The target was a bacterial dipeptidyl-peptidase SH3 domain-containing protein from Sphingomonadaceae.

Target sequence: MAGPTQPLDPLTHAFRPDLADVALAGRVIASHYAEPLQRRLTRSASLLAAPEDGAAELAQLRAGDLLLMLDNSRGWAWGYAGEERRVGYVRSEAVR

Starting nanobody, numbered sequentially: QVQLVETGGGLVQPGGSLRLSCTASGFTSDNYYDHWVRQAPGKGLEWLSSISSDGGSISYADSVKGRFTISRDNAKNTLYLQMNSLQPDDTAVYFCARTDLSYGTGALQYWGQGTQVTVSS

Structure prediction before any mutation:
């Protein structure tokens, strides 16, 4: 039941079965929705496809890069990163 | 142990065609989307296309509409990308990826290793 009602570009649309960007309500079914909050990276970090250190790297982020954050739990921040708004996970320690 | 494996990459001349395959194994969910994503040298990842597990819903990036066709053969657990009218700027590593719509940590939680496509004279 969770997921997009039609396929969406997963690199730029923040959704998971449990949580999606509130802007995607009506296009994506998720248990909960959140408004992204603006944060910044305090150091360089990898943007990862999953919340684990061995996950696929989607991008390399630098200090000062924007994160529009939807969730920050269990050591991982998740949201839209950088100017391209690439969706993924970054270590919570790298984000303010 | 789940796995996605791409095959079918290679060298092709401009204007040529190539069909990529992605074979899935070990997955137990039947509620998912499959994706093709590429990464050109020195560039970021680019989403190309997605298809639902039953094949009934498909989307394409504007940059590939009319040239690329996504399809699947569920009897073989295989996803395809037919690429026509290839040009040098289509040179990239092509990945398949899967989003599990039942449970998961993100839209691109499963990735293959990638297959190289080179379009050159």
């Amino acid at each position: 039941m969770a997921g997009p009602t039609q396929p969406l570009d997963p690199l730029t649309h923040a959704f998971r079965p449990d949580l999606a960007d509130v802007a995607l309500a009506g296009r994506v079914i998720a248990s909960h929705y959140a408004e992204p909050l603006q944060r910044r990276l305090t150091r360089s970090a990898s943007l990862l496809a999953a919340p684990e250190d061995g996950a696929a790297e989607l991008a390399q982020l630098r200090a000062g890069d924007l994160l529009l954050m939807l969730d920050n739990s269990r050591g991982w921040a998740w949201g839209y990163a950088g100017e391209e708004r690439r969706v993924g996970y970054v270590r919570s320690e790298a984000v303010r | 142990q789940v796995q996605l494996v791409e095959t079918g990459g290679g060298l092709v001349q401009p204007g040529g065609s190539l069909r990529l395959s992605c074979t899935a194994s070990g997955f137990t969910s039947d509620n998912y989307y499959d994706h093709w994503v590429r990464q050109a040298p020195g560039k970021g990842l680019e989403w190309l296309s997605s298809i639902s597990s039953d094949g009934g819903s498909i989307s394409y990036a504007d940059s590939v509409k009319g040239r690329f066709t996504i399809s699947r053969d569920n009897a073989k657990n295989t996803l395809y990308l037919q690429m026509n009218s290839l040009q040098p700027d289509d040179t990239a590593v092509y990945f398949c990826a899967r989003t599990d719509l039942s449970y998961g940590t993100g839209a691109l939680q499963y990735w293959g290793q990638g297959t190289q496509v080179t379009v050159s004279s």

Every structure and effect here was computed, and none was confirmed by experiment.

## Variant 1

Following I58T+T105Y, the predicted complex was far less stable. Binder Ile58 had grazed target Pro7, while Thr105, in CDR3, had packed against target Pro51 and hydrogen-bonded through its backbone to Tyr89. No reliable pose remained, and we couldn't separate the two changes.

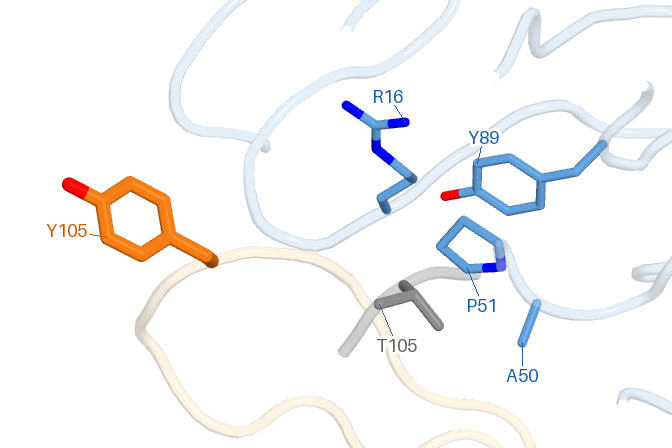
T105Y is overlaid near target Pro51 and Tyr89, with the old side chain gray, the new orange and the target blue. These views use one predicted model apiece and draw its polar contacts as dashes; some don't hold up in repeat predictions, and the text doesn't count them.

## Variant 2

T105R+A107S rendered the starting binder far less potent in predicted binding. Its Ala107 had rested against target Pro10 and Phe15, so both changes added polarity beside nonpolar rings. That may be why no convincing pose emerged.

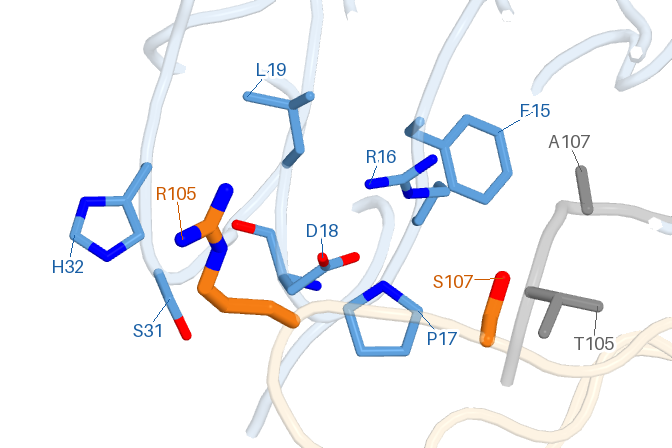
T105R+A107S is overlaid near target Phe15, Arg16 and Pro17.

## Variant 3

The G106Q change severely compromised predicted affinity. Binder Gly106 had only brushed target Phe15, Arg16 and Tyr89, yet glutamine left the pose uncertain. Perhaps CDR3 needed glycine's small size or backbone freedom.

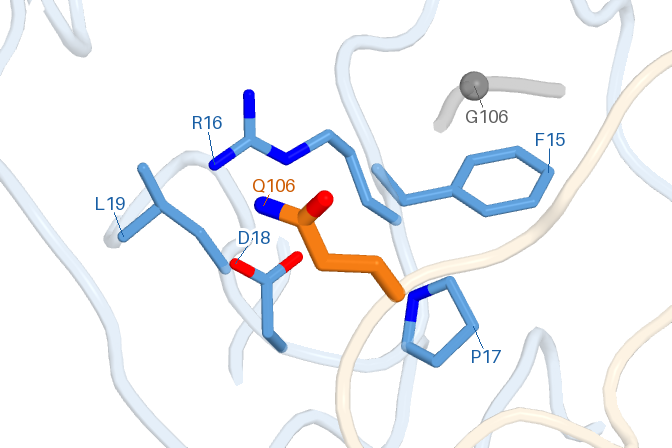
G106Q is overlaid beside target Phe15 through Leu19.

## Variant 4

Modelled binding after Y33D+L108A was much weaker, with no dependable pose. Binder Tyr33, in CDR1, had hydrogen-bonded to the target's Pro4 backbone and leaned on Pro7, while binder Leu108 had covered target Pro10 and Leu11. Both changes removed nonpolar surface, and either could have hurt.

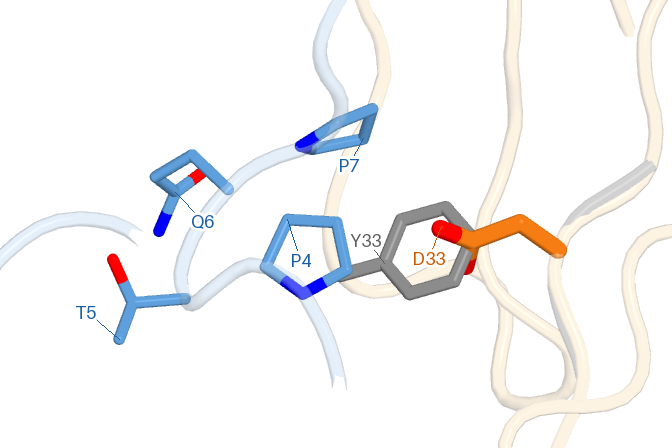
Y33D is overlaid beside target Pro4 through Pro7.

## Variant 5

S50I+A107I was unfavorable for predicted binding, and the nanobody docked differently. Its residue 50, in CDR2, traded target Pro7 for Glu35, and its residue 107 traded target Pro10 and Phe15 for Leu19. The original arrangement may have lacked room for the added bulk.

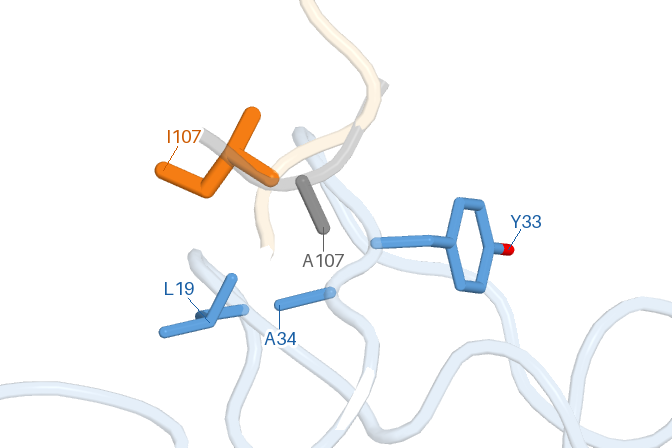
A107I appears near target Leu19, Tyr33 and Ala34, with the old binder laid onto the new pose.

## Variant 6

Following H35W+L101I, the computed complex was much less stable and its geometry unclear. Binder His35, in CDR1, had sat against target Pro10, whereas Leu101, in CDR3, had merely skimmed the target's N-terminus and Pro17. This pair alone couldn't tell us which mattered.

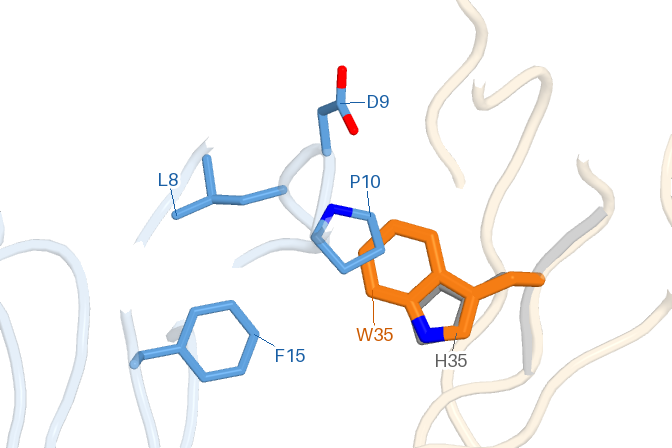
H35W is overlaid near target Leu8, Asp9, Pro10 and Phe15.

## Variant 7

H35W by itself made the starting design a far less potent binder in the prediction. So replacing the histidine against target Pro10 was enough to lose a credible pose, possibly because tryptophan's double ring didn't fit.

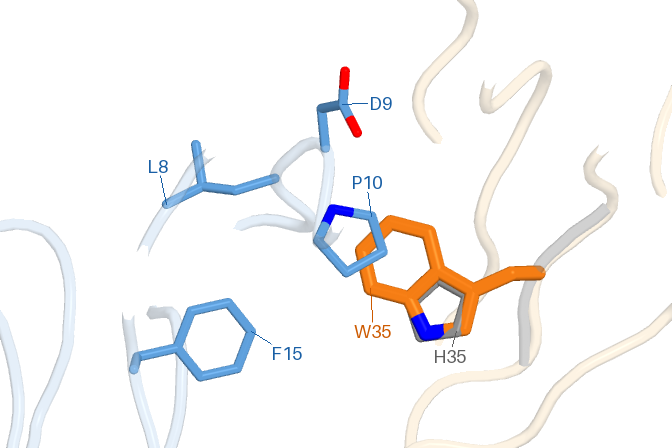
H35W alone is superimposed beside target Pro10 and Phe15.

## Variant 8

A107S+L108I sharply reduced expected affinity. These binder neighbors had together covered target Pro10, Leu11 and Phe15, and now no trustworthy pose appeared. An added hydroxyl or a shifted branch might have disturbed that hydrophobic fit.

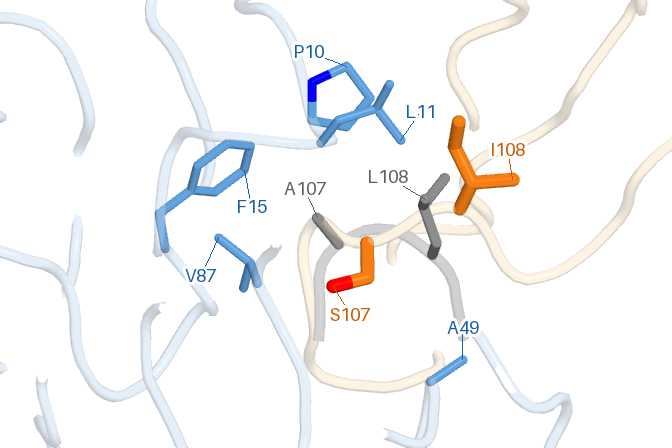
A107S+L108I appears with target Pro10, Leu11 and Phe15.

## Variant 9

Predicted binding after H35V+I58V was far weaker. Binder Val35 still met target Pro10, and Val58 still grazed target Pro7. Elsewhere, binder Leu101 gained contact with target Pro4, while framework Leu45 lost target Leu11. Those modest shifts didn't explain so large a drop.

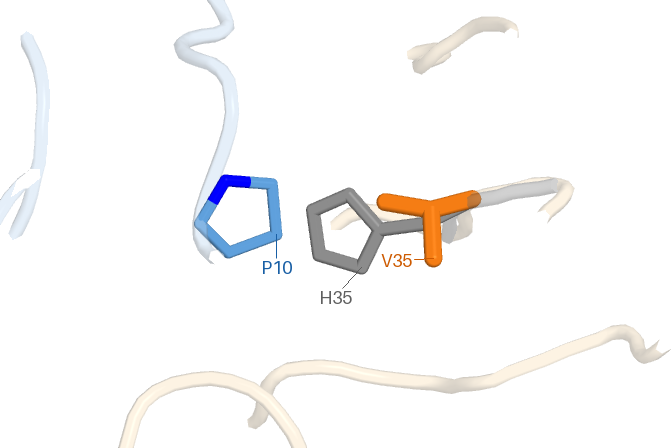
H35V appears beside target Pro10.

## Variant 10

Y33M+Q109W was computed to be strongly unfavorable, leaving no clear pose. Methionine lacked the ring and hydroxyl that binder Tyr33 had offered target Pro7 and Pro4. Tryptophan added bulk where binder Gln109 had just reached target Ala49, so either change was suspect.

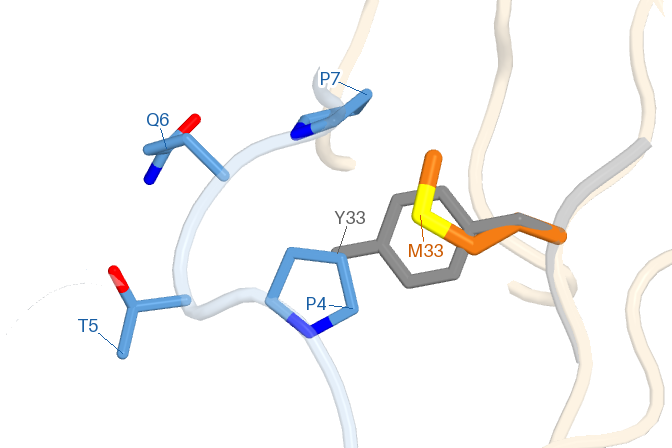
Y33M is superimposed near target Pro4 through Pro7.

## Variant 11

Following H35F, the modelled complex was far less stable, and the binder couldn't be placed reliably. Like tryptophan, phenylalanine offered target Pro10 an aromatic ring, and that wasn't enough. Histidine's compactness or polarity probably mattered.

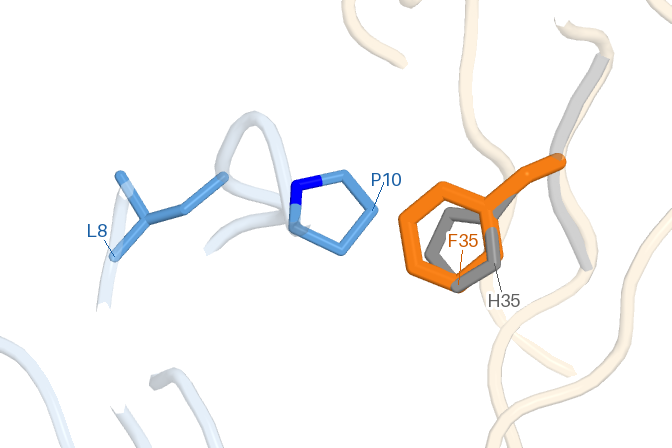
H35F is overlaid beside target Leu8 and Pro10.

## Variant 12

T105K left the binder far less potent in predicted binding, without a settled pose. A long, charged side chain presumably suited target Pro51 poorly compared with compact threonine. Our running best was still the starting design.

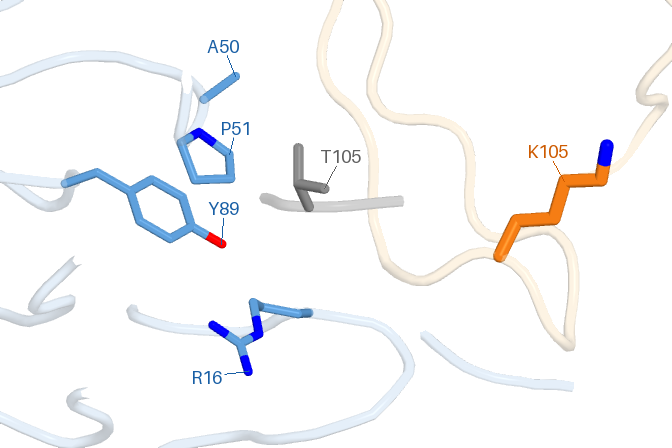
T105K is overlaid near target Arg16, Ala50, Pro51 and Tyr89.

## Variant 13

S59G+S102E boosted predicted affinity and became the running best. Binder Ser59, in CDR2, had packed against target Pro7 and hydrogen-bonded to its backbone, while glycine hardly reached it. Binder residue 102, in CDR3, only brushed target Pro17 before and after. These contacts didn't explain the gain, and neither change could take sole credit.

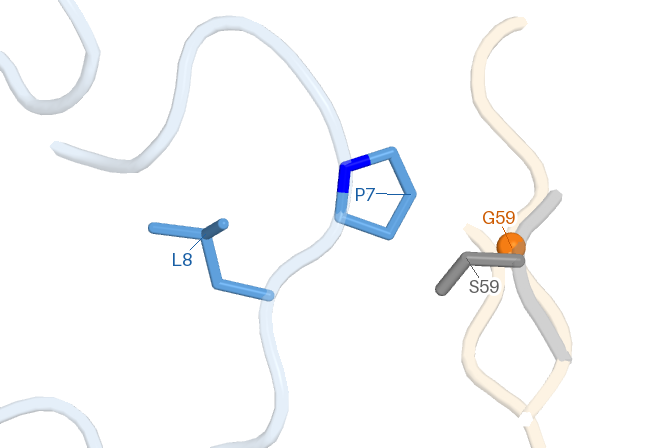
S59G appears beside target Pro7 and Leu8.

## Variant 14

Against that new running best, computed binding after L101Y was weaker. Binder Leu101 had rested on target Gly3, and tyrosine added Ala2, Pro4 and Pro17. Binder Trp111 also gained target Ala49, but binder Leu45, Thr105 and Ala107 lost their packing against target Leu11, Pro51 and Pro10, respectively. The larger residue seemed to gain local contacts at the expense of more useful ones.

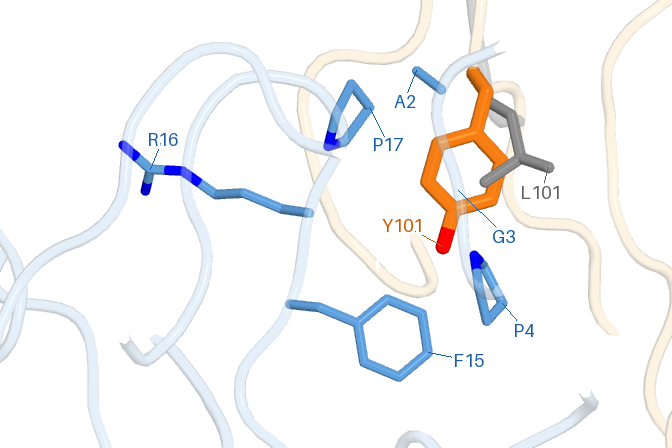
L101Y appears with target Ala2, Gly3, Pro4 and Pro17.

## Variant 15

G59E was highly unfavorable in the prediction, and no reliable pose survived. Where binder Gly59 had lightly touched target Pro7, glutamate may have brought too much bulk or an unwelcome charge.

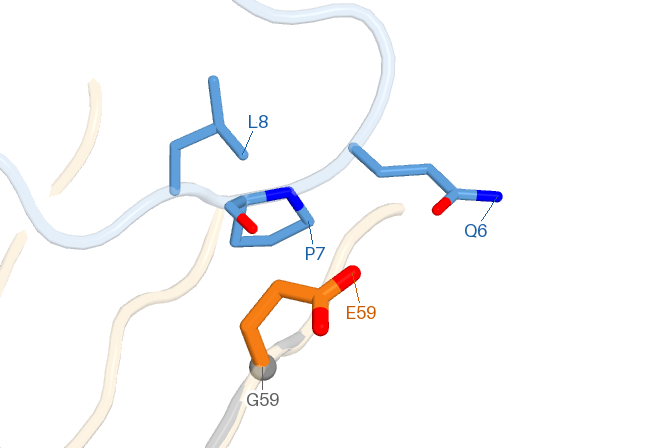
G59E is overlaid near target Gln6, Pro7 and Leu8.

## Variant 16

Following T105V, the predicted complex was more stable, and this change joined S59G+S102E in the running best. Binder Val105 kept the packing against target Pro51 and the backbone hydrogen bond to Tyr89, and added target Ala50. Swapping a hydroxyl for a methyl preserved the shape and likely suited this nonpolar patch better.

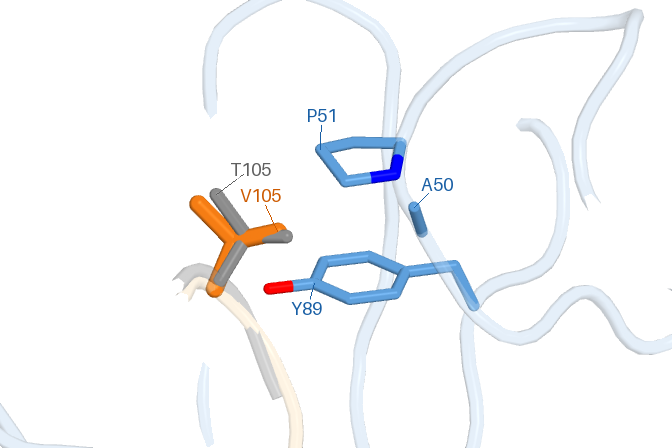
T105V appears with target Ala50, Pro51 and Tyr89.

## Variant 17

L101R+V105I rendered the running best far less potent in modelled binding, so neither change was kept. Binder residue 101 exchanged target Gly3 for packing against Met1 and a hydrogen bond to the Ala2 backbone. Binder Ile105 retained target Pro51 and Tyr89 but lost Ala50. Either larger side chain could have spoiled the fit.

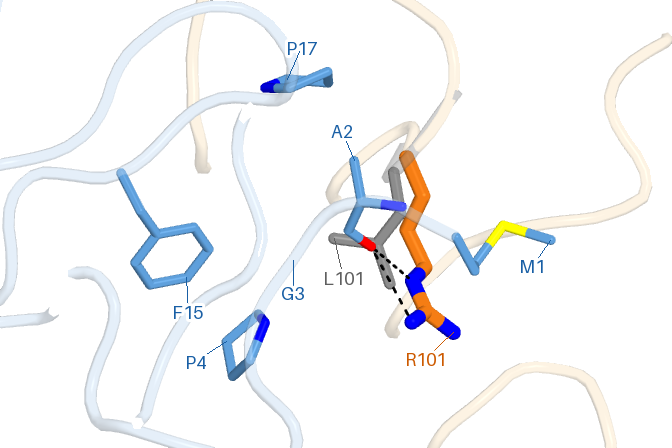
L101R appears with target Met1 through Pro4, Phe15 and Pro17.

## What this target wants

The overall best carried S59G+S102E+T105V, with a confidently modelled interface and far better predicted binding than the start.

Final sequence: QVQLVETGGGLVQPGGSLRLSCTASGFTSDNYYDHWVRQAPGKGLEWLSSISSDGGSIGYADSVKGRFTISRDNAKNTLYLQMNSLQPDDTAVYFCARTDLEYGVGALQYWGQGTQVTVSS

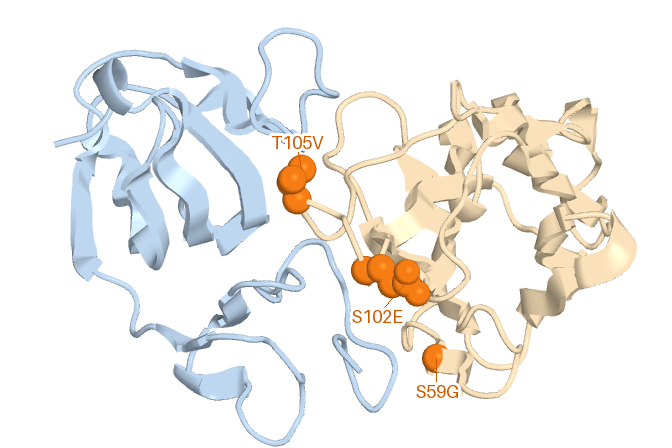
The final complex shows the target in pale blue and the binder in pale orange, with S59G+S102E+T105V as orange spheres.

So what should we take away? The predictions favored a close, largely nonpolar fit around the target's proline-rich N-terminal stretch. Binder Tyr33 supplied a ring and a hydrogen bond at target Pro4 and Pro7, while binder His35, Trp47, Ala107 and Leu108 gathered around target Pro10. Framework Leu45 and Trp111 covered target Leu58, and the Leu45 backbone bonded to target Arg86.

In the binder, they favored histidine at 35, glycine at 106 and compact, nonpolar valine at 105, facing target Ala50 and Pro51. Gly59 with Glu102 was also favored, as was keeping Tyr33, Ala107 and Leu108, though that evidence came from paired changes.

They argued against larger rings at binder position 35, long or charged side chains at 105, glutamate at 59 and extra bulk at 101, even when that bulk made new contacts.